User: The target is a RidA family protein from Actinomycetota.

Target sequence: MEQLRINPDEIAPPAANYAHAVLTEHAERILHTSGVVPIEPDGSVRADIAGQASTVWSNVAAILEEASMGFEDVVSVTTYVVSGEEIGAVMVARDTALGGNLVASTLVYVPELAQPAWKVEVAVVAVA

Starting minibinder: SEEEERRREVFDRASRYYAIGYGASKEDAEAIGQFLVEEGAEDAQDVADNFLDFKERFEELRQ

The two are predicted to dock like this:
Amino acid sequence: MEQLRINPDEIAPPAANYAHAVLTEHAERILHTSGVVPIEPDGSVRADIAGQASTVWSNVAAILEEASMGFEDVVSVTTYVVSGEEIGAVMVARDTALGGNLVASTLVYVPELAQPAWKVEVAVVAVA
Amino acid sequence: SEEEERRREVFDRASRYYAIGYGASKEDAEAIGQFLVEEGAEDAQDVADNFLDFKERFEELRQ
Repeated sequence: MEQLRINPDEIAPPAANYAHAVLTEHAERILHTSGVVPIEPDGSVRADIAGQASTVWSNVAAILEEASMGFEDVVSVTTYVVSGEEIGAVMVARDTALGGNLVASTLVYVPELAQPAWKVEVAVVAVA
Repeated sequence: SEEEERRREVFDRASRYYAIGYGASKEDAEAIGQFLVEEGAEDAQDVADNFLDFKERFEELRQ
């Protein structure tokens, strides 16, 4: 299995720490998560977006581990942030979790998530 | 040089976080980038792993 980062010189470089595309060749397994939400194992939700982003990425780690995968297998991340929230902590949490793995990445603001307390939600695709 | 590369990686990552992630001005983004270089952040990943702590310190010192 081989992954290729694609960043054409003909377009502006990525605006953050990601790749414009990740091409995967010869994958045997593909994991698609649902939207991972900032609920702690005990059912609580932290008040601030930094805590929620940390929870989301801890939940992603647990999902990957259950599939016998790691953050190095992630190829795509879609991030939804509630309008008005600071995205800096979200960007930092993503980069910390991925540990230099440059993935395909989308981040958009949304008016709200399915529960009023949720400030961030992340969907991940991983391949192995 | 290895030190020039460290300084560039640290500066670029920190200034980008502050500008894009926190809406900082170009001047403030450059200031925090230089601050992390001077604090001895090891590389871009060290900036990522510790940015929130560095940001808090930077902002306290500028009070």

Reply: All structures and outcomes here are computed predictions, not experimental measurements.

User: What do G21L and F51Y do to the binder?

Reply: In helix 1, binder Gly21 forms backbone-to-backbone hydrogen bonds with target Ile87 and Gly88. In helix 3, binder Phe51 rests against target Val92. Computed binding goes down sharply, and no reliable binding arrangement emerges. Leucine may crowd the closely approaching backbones, though this variant cannot separate the two changes.

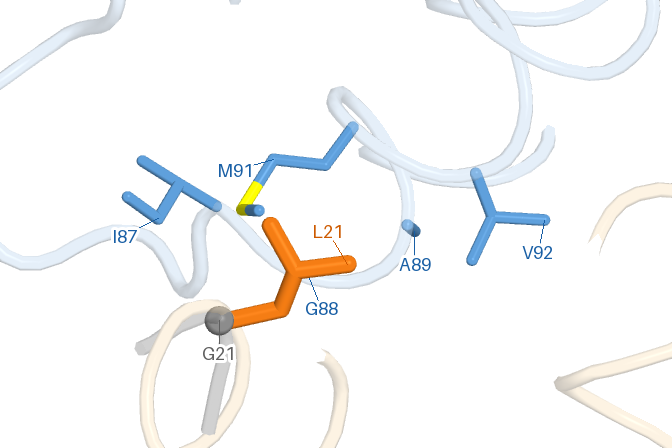
G21L is overlaid on the earlier pose, with the old residue gray, the new one orange and target residues, including Ile87 and Gly88, blue. Only one of the repeated predictions is pictured each time, with dashes for its possible hydrogen bonds; the description keeps to bonds found in a majority of the models.

User: What about G21N alone?

Reply: This replaces the same glycine beside target Ile87 and Gly88. Computed binding goes far down, leaving the binder's placement uncertain. Even a polar side chain is poorly tolerated, which suggests a lack of space.

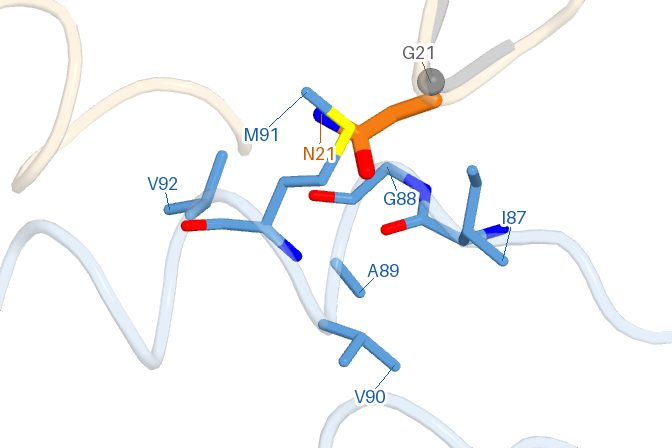
G21N is overlaid on the earlier pose near target Ile87, Gly88 and Met91.

User: How does Y22F fare?

Reply: Binder Tyr22, in helix 1, lies against target Glu86 and Gly88 and hydrogen-bonds to the backbone of Ala89. Computed binding goes up, making this the working design. Phe22 keeps the packing without the hydrogen bond, so the hydroxyl may not repay the cost of shedding its surrounding water.

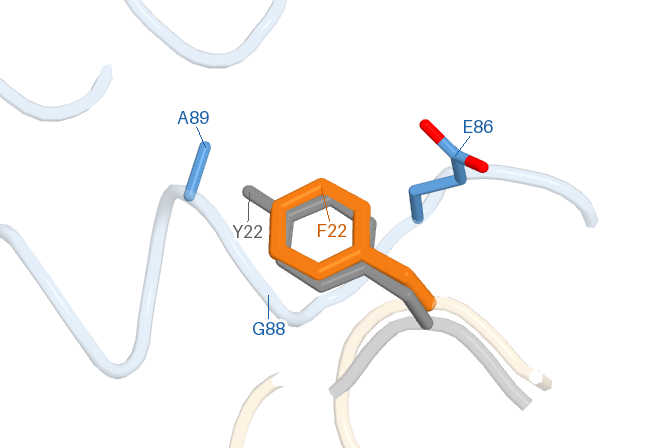
Y22F is shown beside target Glu86, Gly88 and Ala89.

User: What happens with R16M and F51Y?

Reply: Binder Arg16, in helix 1, hydrogen-bonds to the backbone of target Ala15, while Phe51 contacts target Val92. Together the changes send computed binding up, and both are kept. Met16 nestles against target Ala16 and Met91, and Tyr51 stays on Val92. Methionine plausibly suits that nonpolar patch, but either change could account for the gain.

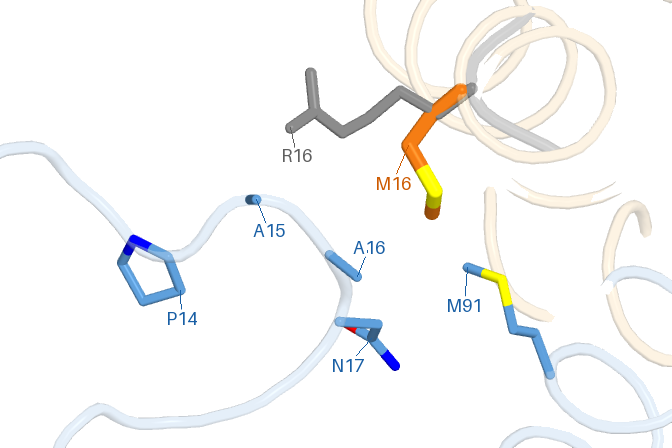
R16M appears with target Ala15, Ala16 and Met91.

User: And F22L?

Reply: The binder's Phe22 ring covers target Glu86 and Gly88. With leucine, computed binding goes down steeply and the complex has no dependable pose. A flat ring probably fits this surface in a way that a shorter, branched side chain cannot.

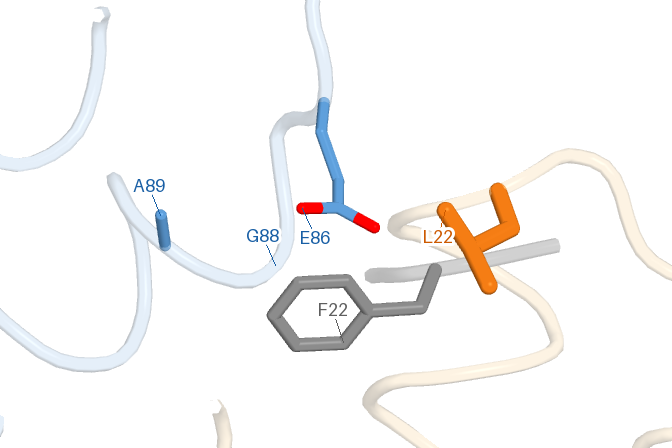
F22L is shown near target Glu86, Gly88 and Ala89.

User: What comes of pairing G21H with Y51W?

Reply: Binder Gly21 hydrogen-bonds to the backbone of target Gly88, and Tyr51 touches target Val92. Computed binding goes down heavily, with no trustworthy new contacts. Histidine likely crowds the backbone contact, and tryptophan's own effect remains unknown.

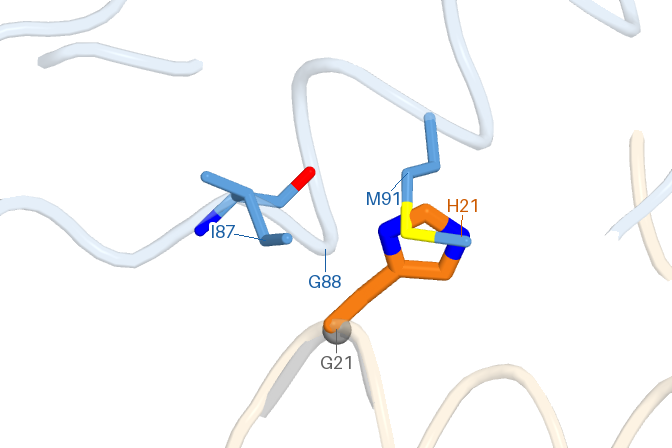
G21H is overlaid on the earlier pose beside target Ile87, Gly88 and Met91.

User: What does R13L do?

Reply: Binder Arg13, in helix 1, lies along target Asn17, hydrogen-bonds to it and forms a salt bridge with target Asp95. The change takes computed binding far down. Leu13 only grazes Asn17, apparently lacking the reach and polar groups to replace arginine.

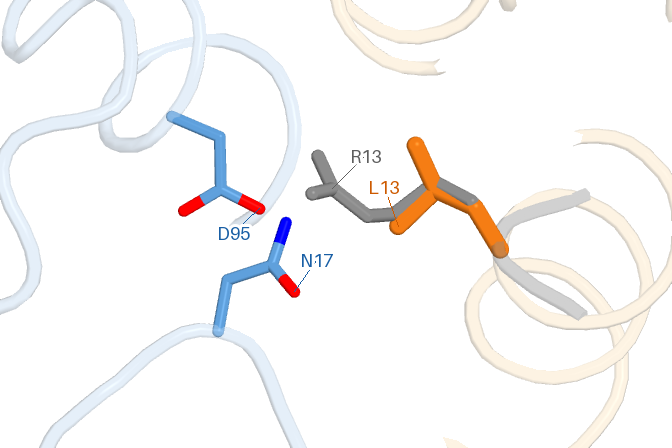
R13L is drawn with target Asn17 and Asp95.

User: How about D49N with L61A?

Reply: Both sit in binder helix 3, where Asp49 hydrogen-bonds to target Thr96 and Leu61 has no lasting contact with the target. Computed binding goes up, and both changes join the working design. Asn49 merely brushes Thr96, Ala61 makes no consistent contact, and binder Arg13 loses its salt bridge to target Asp95. These contacts do not explain the gain, though they suggest that the bridge is dispensable.

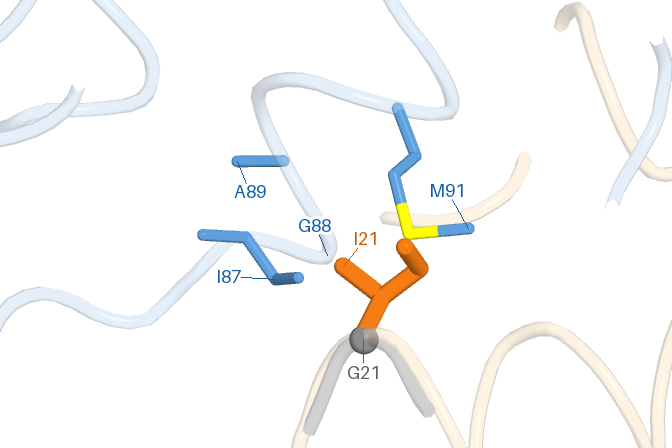
G21I is overlaid on the earlier pose near target Ile87, Gly88 and Met91.



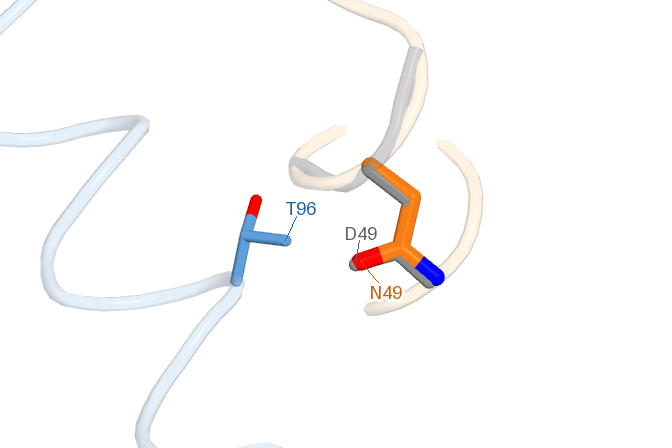
D49N is shown next to target Thr96.

User: And G21I, made on the working design just before that pair?

Reply: In that design, binder Gly21 shares a backbone hydrogen bond with target Gly88. Computed binding goes down sharply, and no convincing pose is found. Isoleucine branches right beside the backbone and probably holds the chains apart, so glycine stays.

User: What follows from R13N and I20K?

Reply: Binder Arg13 lies against and hydrogen-bonds to target Asn17, while Ile20, in helix 1, contacts target Ala15 and Met91. Computed binding goes down a long way. Asn13 retains the hydrogen bond without the packing, and Lys20 meets target Ile87 and Met91. The lost packing, a charge on nonpolar surface, or both could be responsible.

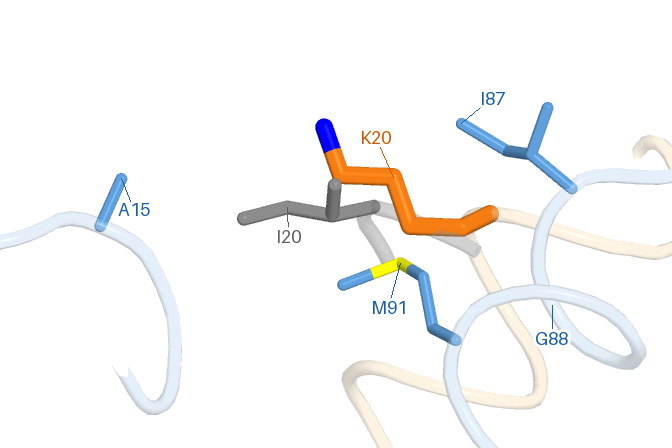
I20K appears among target Ala15, Ile87 and Met91.

User: What is the effect of G21A?

Reply: Binder Gly21 bonds to the backbones of target Ile87 and Gly88. Adding just a methyl group drives computed binding far down and leaves the pose unresolved. The site seems to need glycine's tiny size, or a backbone shape that glycine adopts most easily.

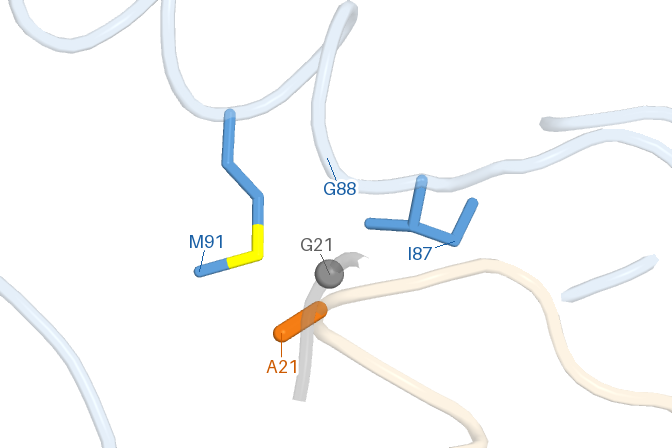
G21A is shown with target Ile87, Gly88 and Met91.

User: And I20E together with Y51F?

Reply: Binder Ile20 sits against target Ala15 and Met91, and Tyr51 against target Val92. Here computed binding goes down. Glu20 only skims target Ala15, Ile87 and Met91, whereas Phe51 keeps the Val92 contact. Lost nonpolar packing at position 20 is a likely cause, although the missing hydroxyl at 51 may contribute.

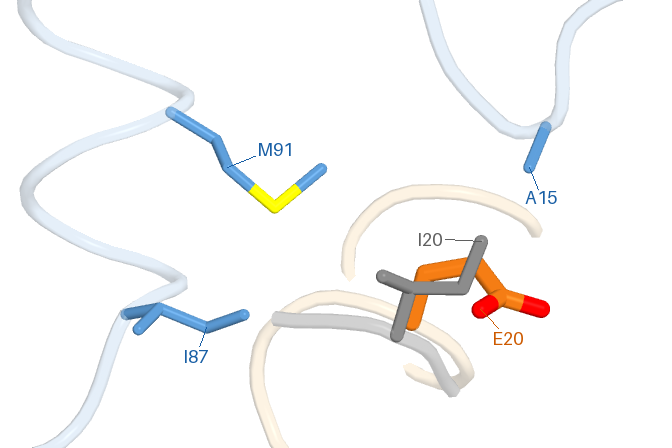
I20E is drawn beside target Ala15, Ile87 and Met91.

User: What about Y17H and G21V?

Reply: Binder Tyr17, in helix 1, spans target Met91, Val92 and Asp95 and hydrogen-bonds to that aspartate. Gly21 meets the backbone of target Ile87 and Gly88. Computed binding goes down steeply, without a credible pose. Valine probably obstructs the backbone contact, so this says little about histidine alone.

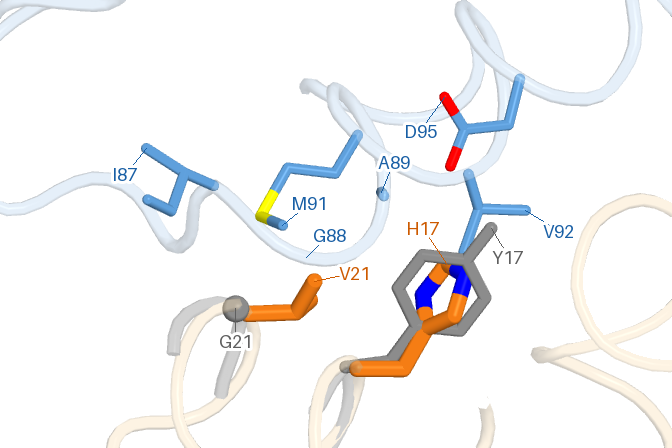
Y17H and G21V are overlaid on the earlier pose near target Gly88, Met91, Val92 and Asp95.

User: How do I20K and Q45L fare?

Reply: Binder Ile20 contacts target Ala15 and Met91. Gln45, in binder helix 3, hydrogen-bonds to the backbones of target Asp95 and Gly100 and rests on Gly99. The pair brings computed binding far down. Lys20 keeps only Ala15 and Leu45 only Gly99, although binder Arg13 regains its salt bridge to target Asp95. Both the reduced packing and the lost hydrogen bonds may matter.

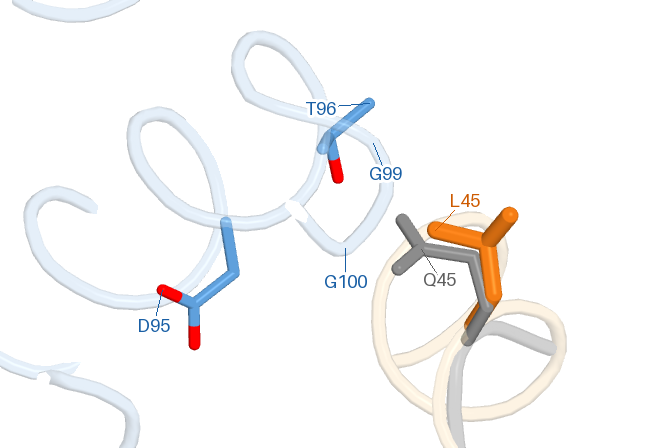
Q45L appears with target Asp95, Gly99 and Gly100.

User: What if Y17H comes with I20M?

Reply: Binder Tyr17 engages target Met91, Val92 and Asp95, and Ile20 touches target Ala15 and Met91. Computed binding goes down greatly, and the binder cannot be placed with confidence. Histidine may be too short to reproduce tyrosine's packing and hydrogen bond, but methionine's share cannot be separated out.

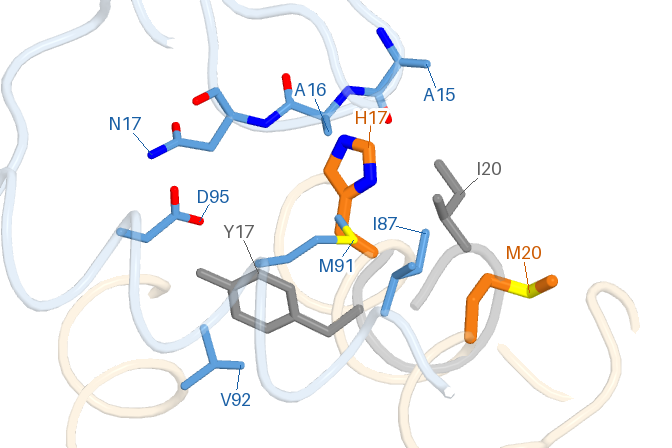
Y17H and I20M are overlaid on the earlier pose by target Ala15, Met91, Val92 and Asp95.

User: And I20F with F22Y?

Reply: Binder Ile20 lies on target Ala15 and Met91, and Phe22 on target Glu86 and Gly88. For this variant, computed binding goes down. Phe20 contacts target Ala16 and Met91, while Tyr22 keeps its packing and restores the hydrogen bond to target Ala89. The result fits the earlier preference for phenylalanine at 22, though the bulkier ring at 20 could also cost something.

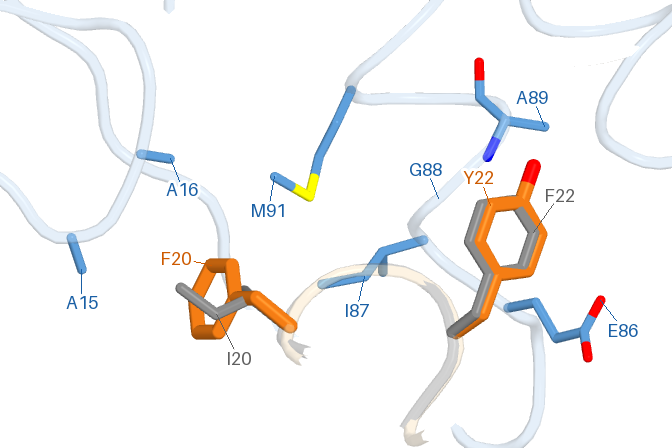
I20F and F22Y are shown with target Ala16, Glu86, Ala89 and Met91.

User: What does M16R do?

Reply: Binder Met16 is tucked against target Ala16 and Met91. Restoring arginine sends computed binding sharply down. Arg16 makes only glancing contact with target Pro14, Ala15 and Ala16, and binder Ile20 loses its contact with target Ala15. This single change supports a role for methionine, probably in covering the nonpolar patch and helping Ile20 settle.

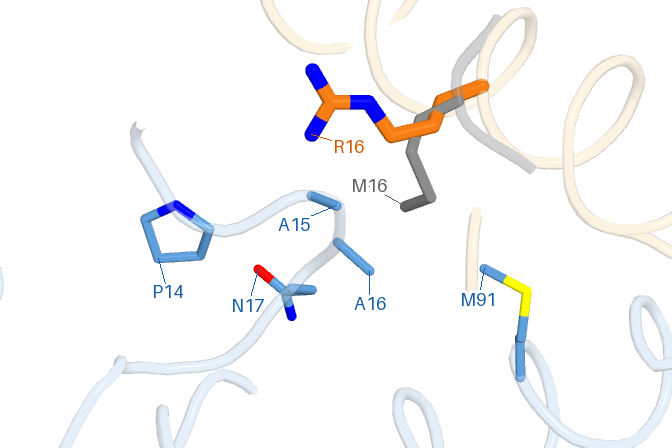
M16R is drawn near target Pro14, Ala15, Ala16 and Met91.

User: Which design is best overall?

Reply: The working design with R16M, Y22F, D49N, F51Y and L61A is best. Its computed binding is far above that of the starting design, and its interface is confidently predicted.

Final sequence: SEEEERRREVFDRASMYYAIGFGASKEDAEAIGQFLVEEGAEDAQDVANNYLDFKERFEEARQ

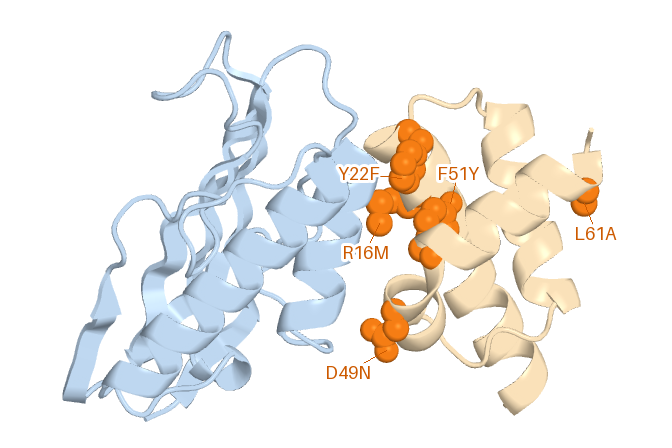
The final complex shows the target in pale blue and the binder in pale orange, with changed side chains as orange spheres.

User: What does this target want from a binder?

Reply: The predictions favor a close backbone approach surrounded by nonpolar packing. In binder helix 1, that means glycine at 21 against target Ile87 and Gly88, and phenylalanine at 22 over target Glu86 and Gly88. Binder Met16 and Ile20 cover the patch formed by target Ala15, Ala16 and Met91. Binder Tyr17 offers a ring to target Met91 and Val92 and a hydrogen bond to Asp95, while the long, polar Arg13 reaches target Asn17.

In helix 3 of the favored design, Gln45 hydrogen-bonds to the target backbone, the backbone of Ala48 bonds to target Thr96, and an aromatic ring at 51 rests on target Val92. The side-chain preferences at binder positions 17, 20, 45 and 51 are less certain because they come from paired changes, and position 48 is untested.

Above all, the predictions argue against replacing binder Gly21. They also disfavor leucine at 13 or 22, arginine at 16 and, more tentatively, a charge at 20. An extra hydrogen bond or salt bridge does not by itself ensure that computed binding goes up.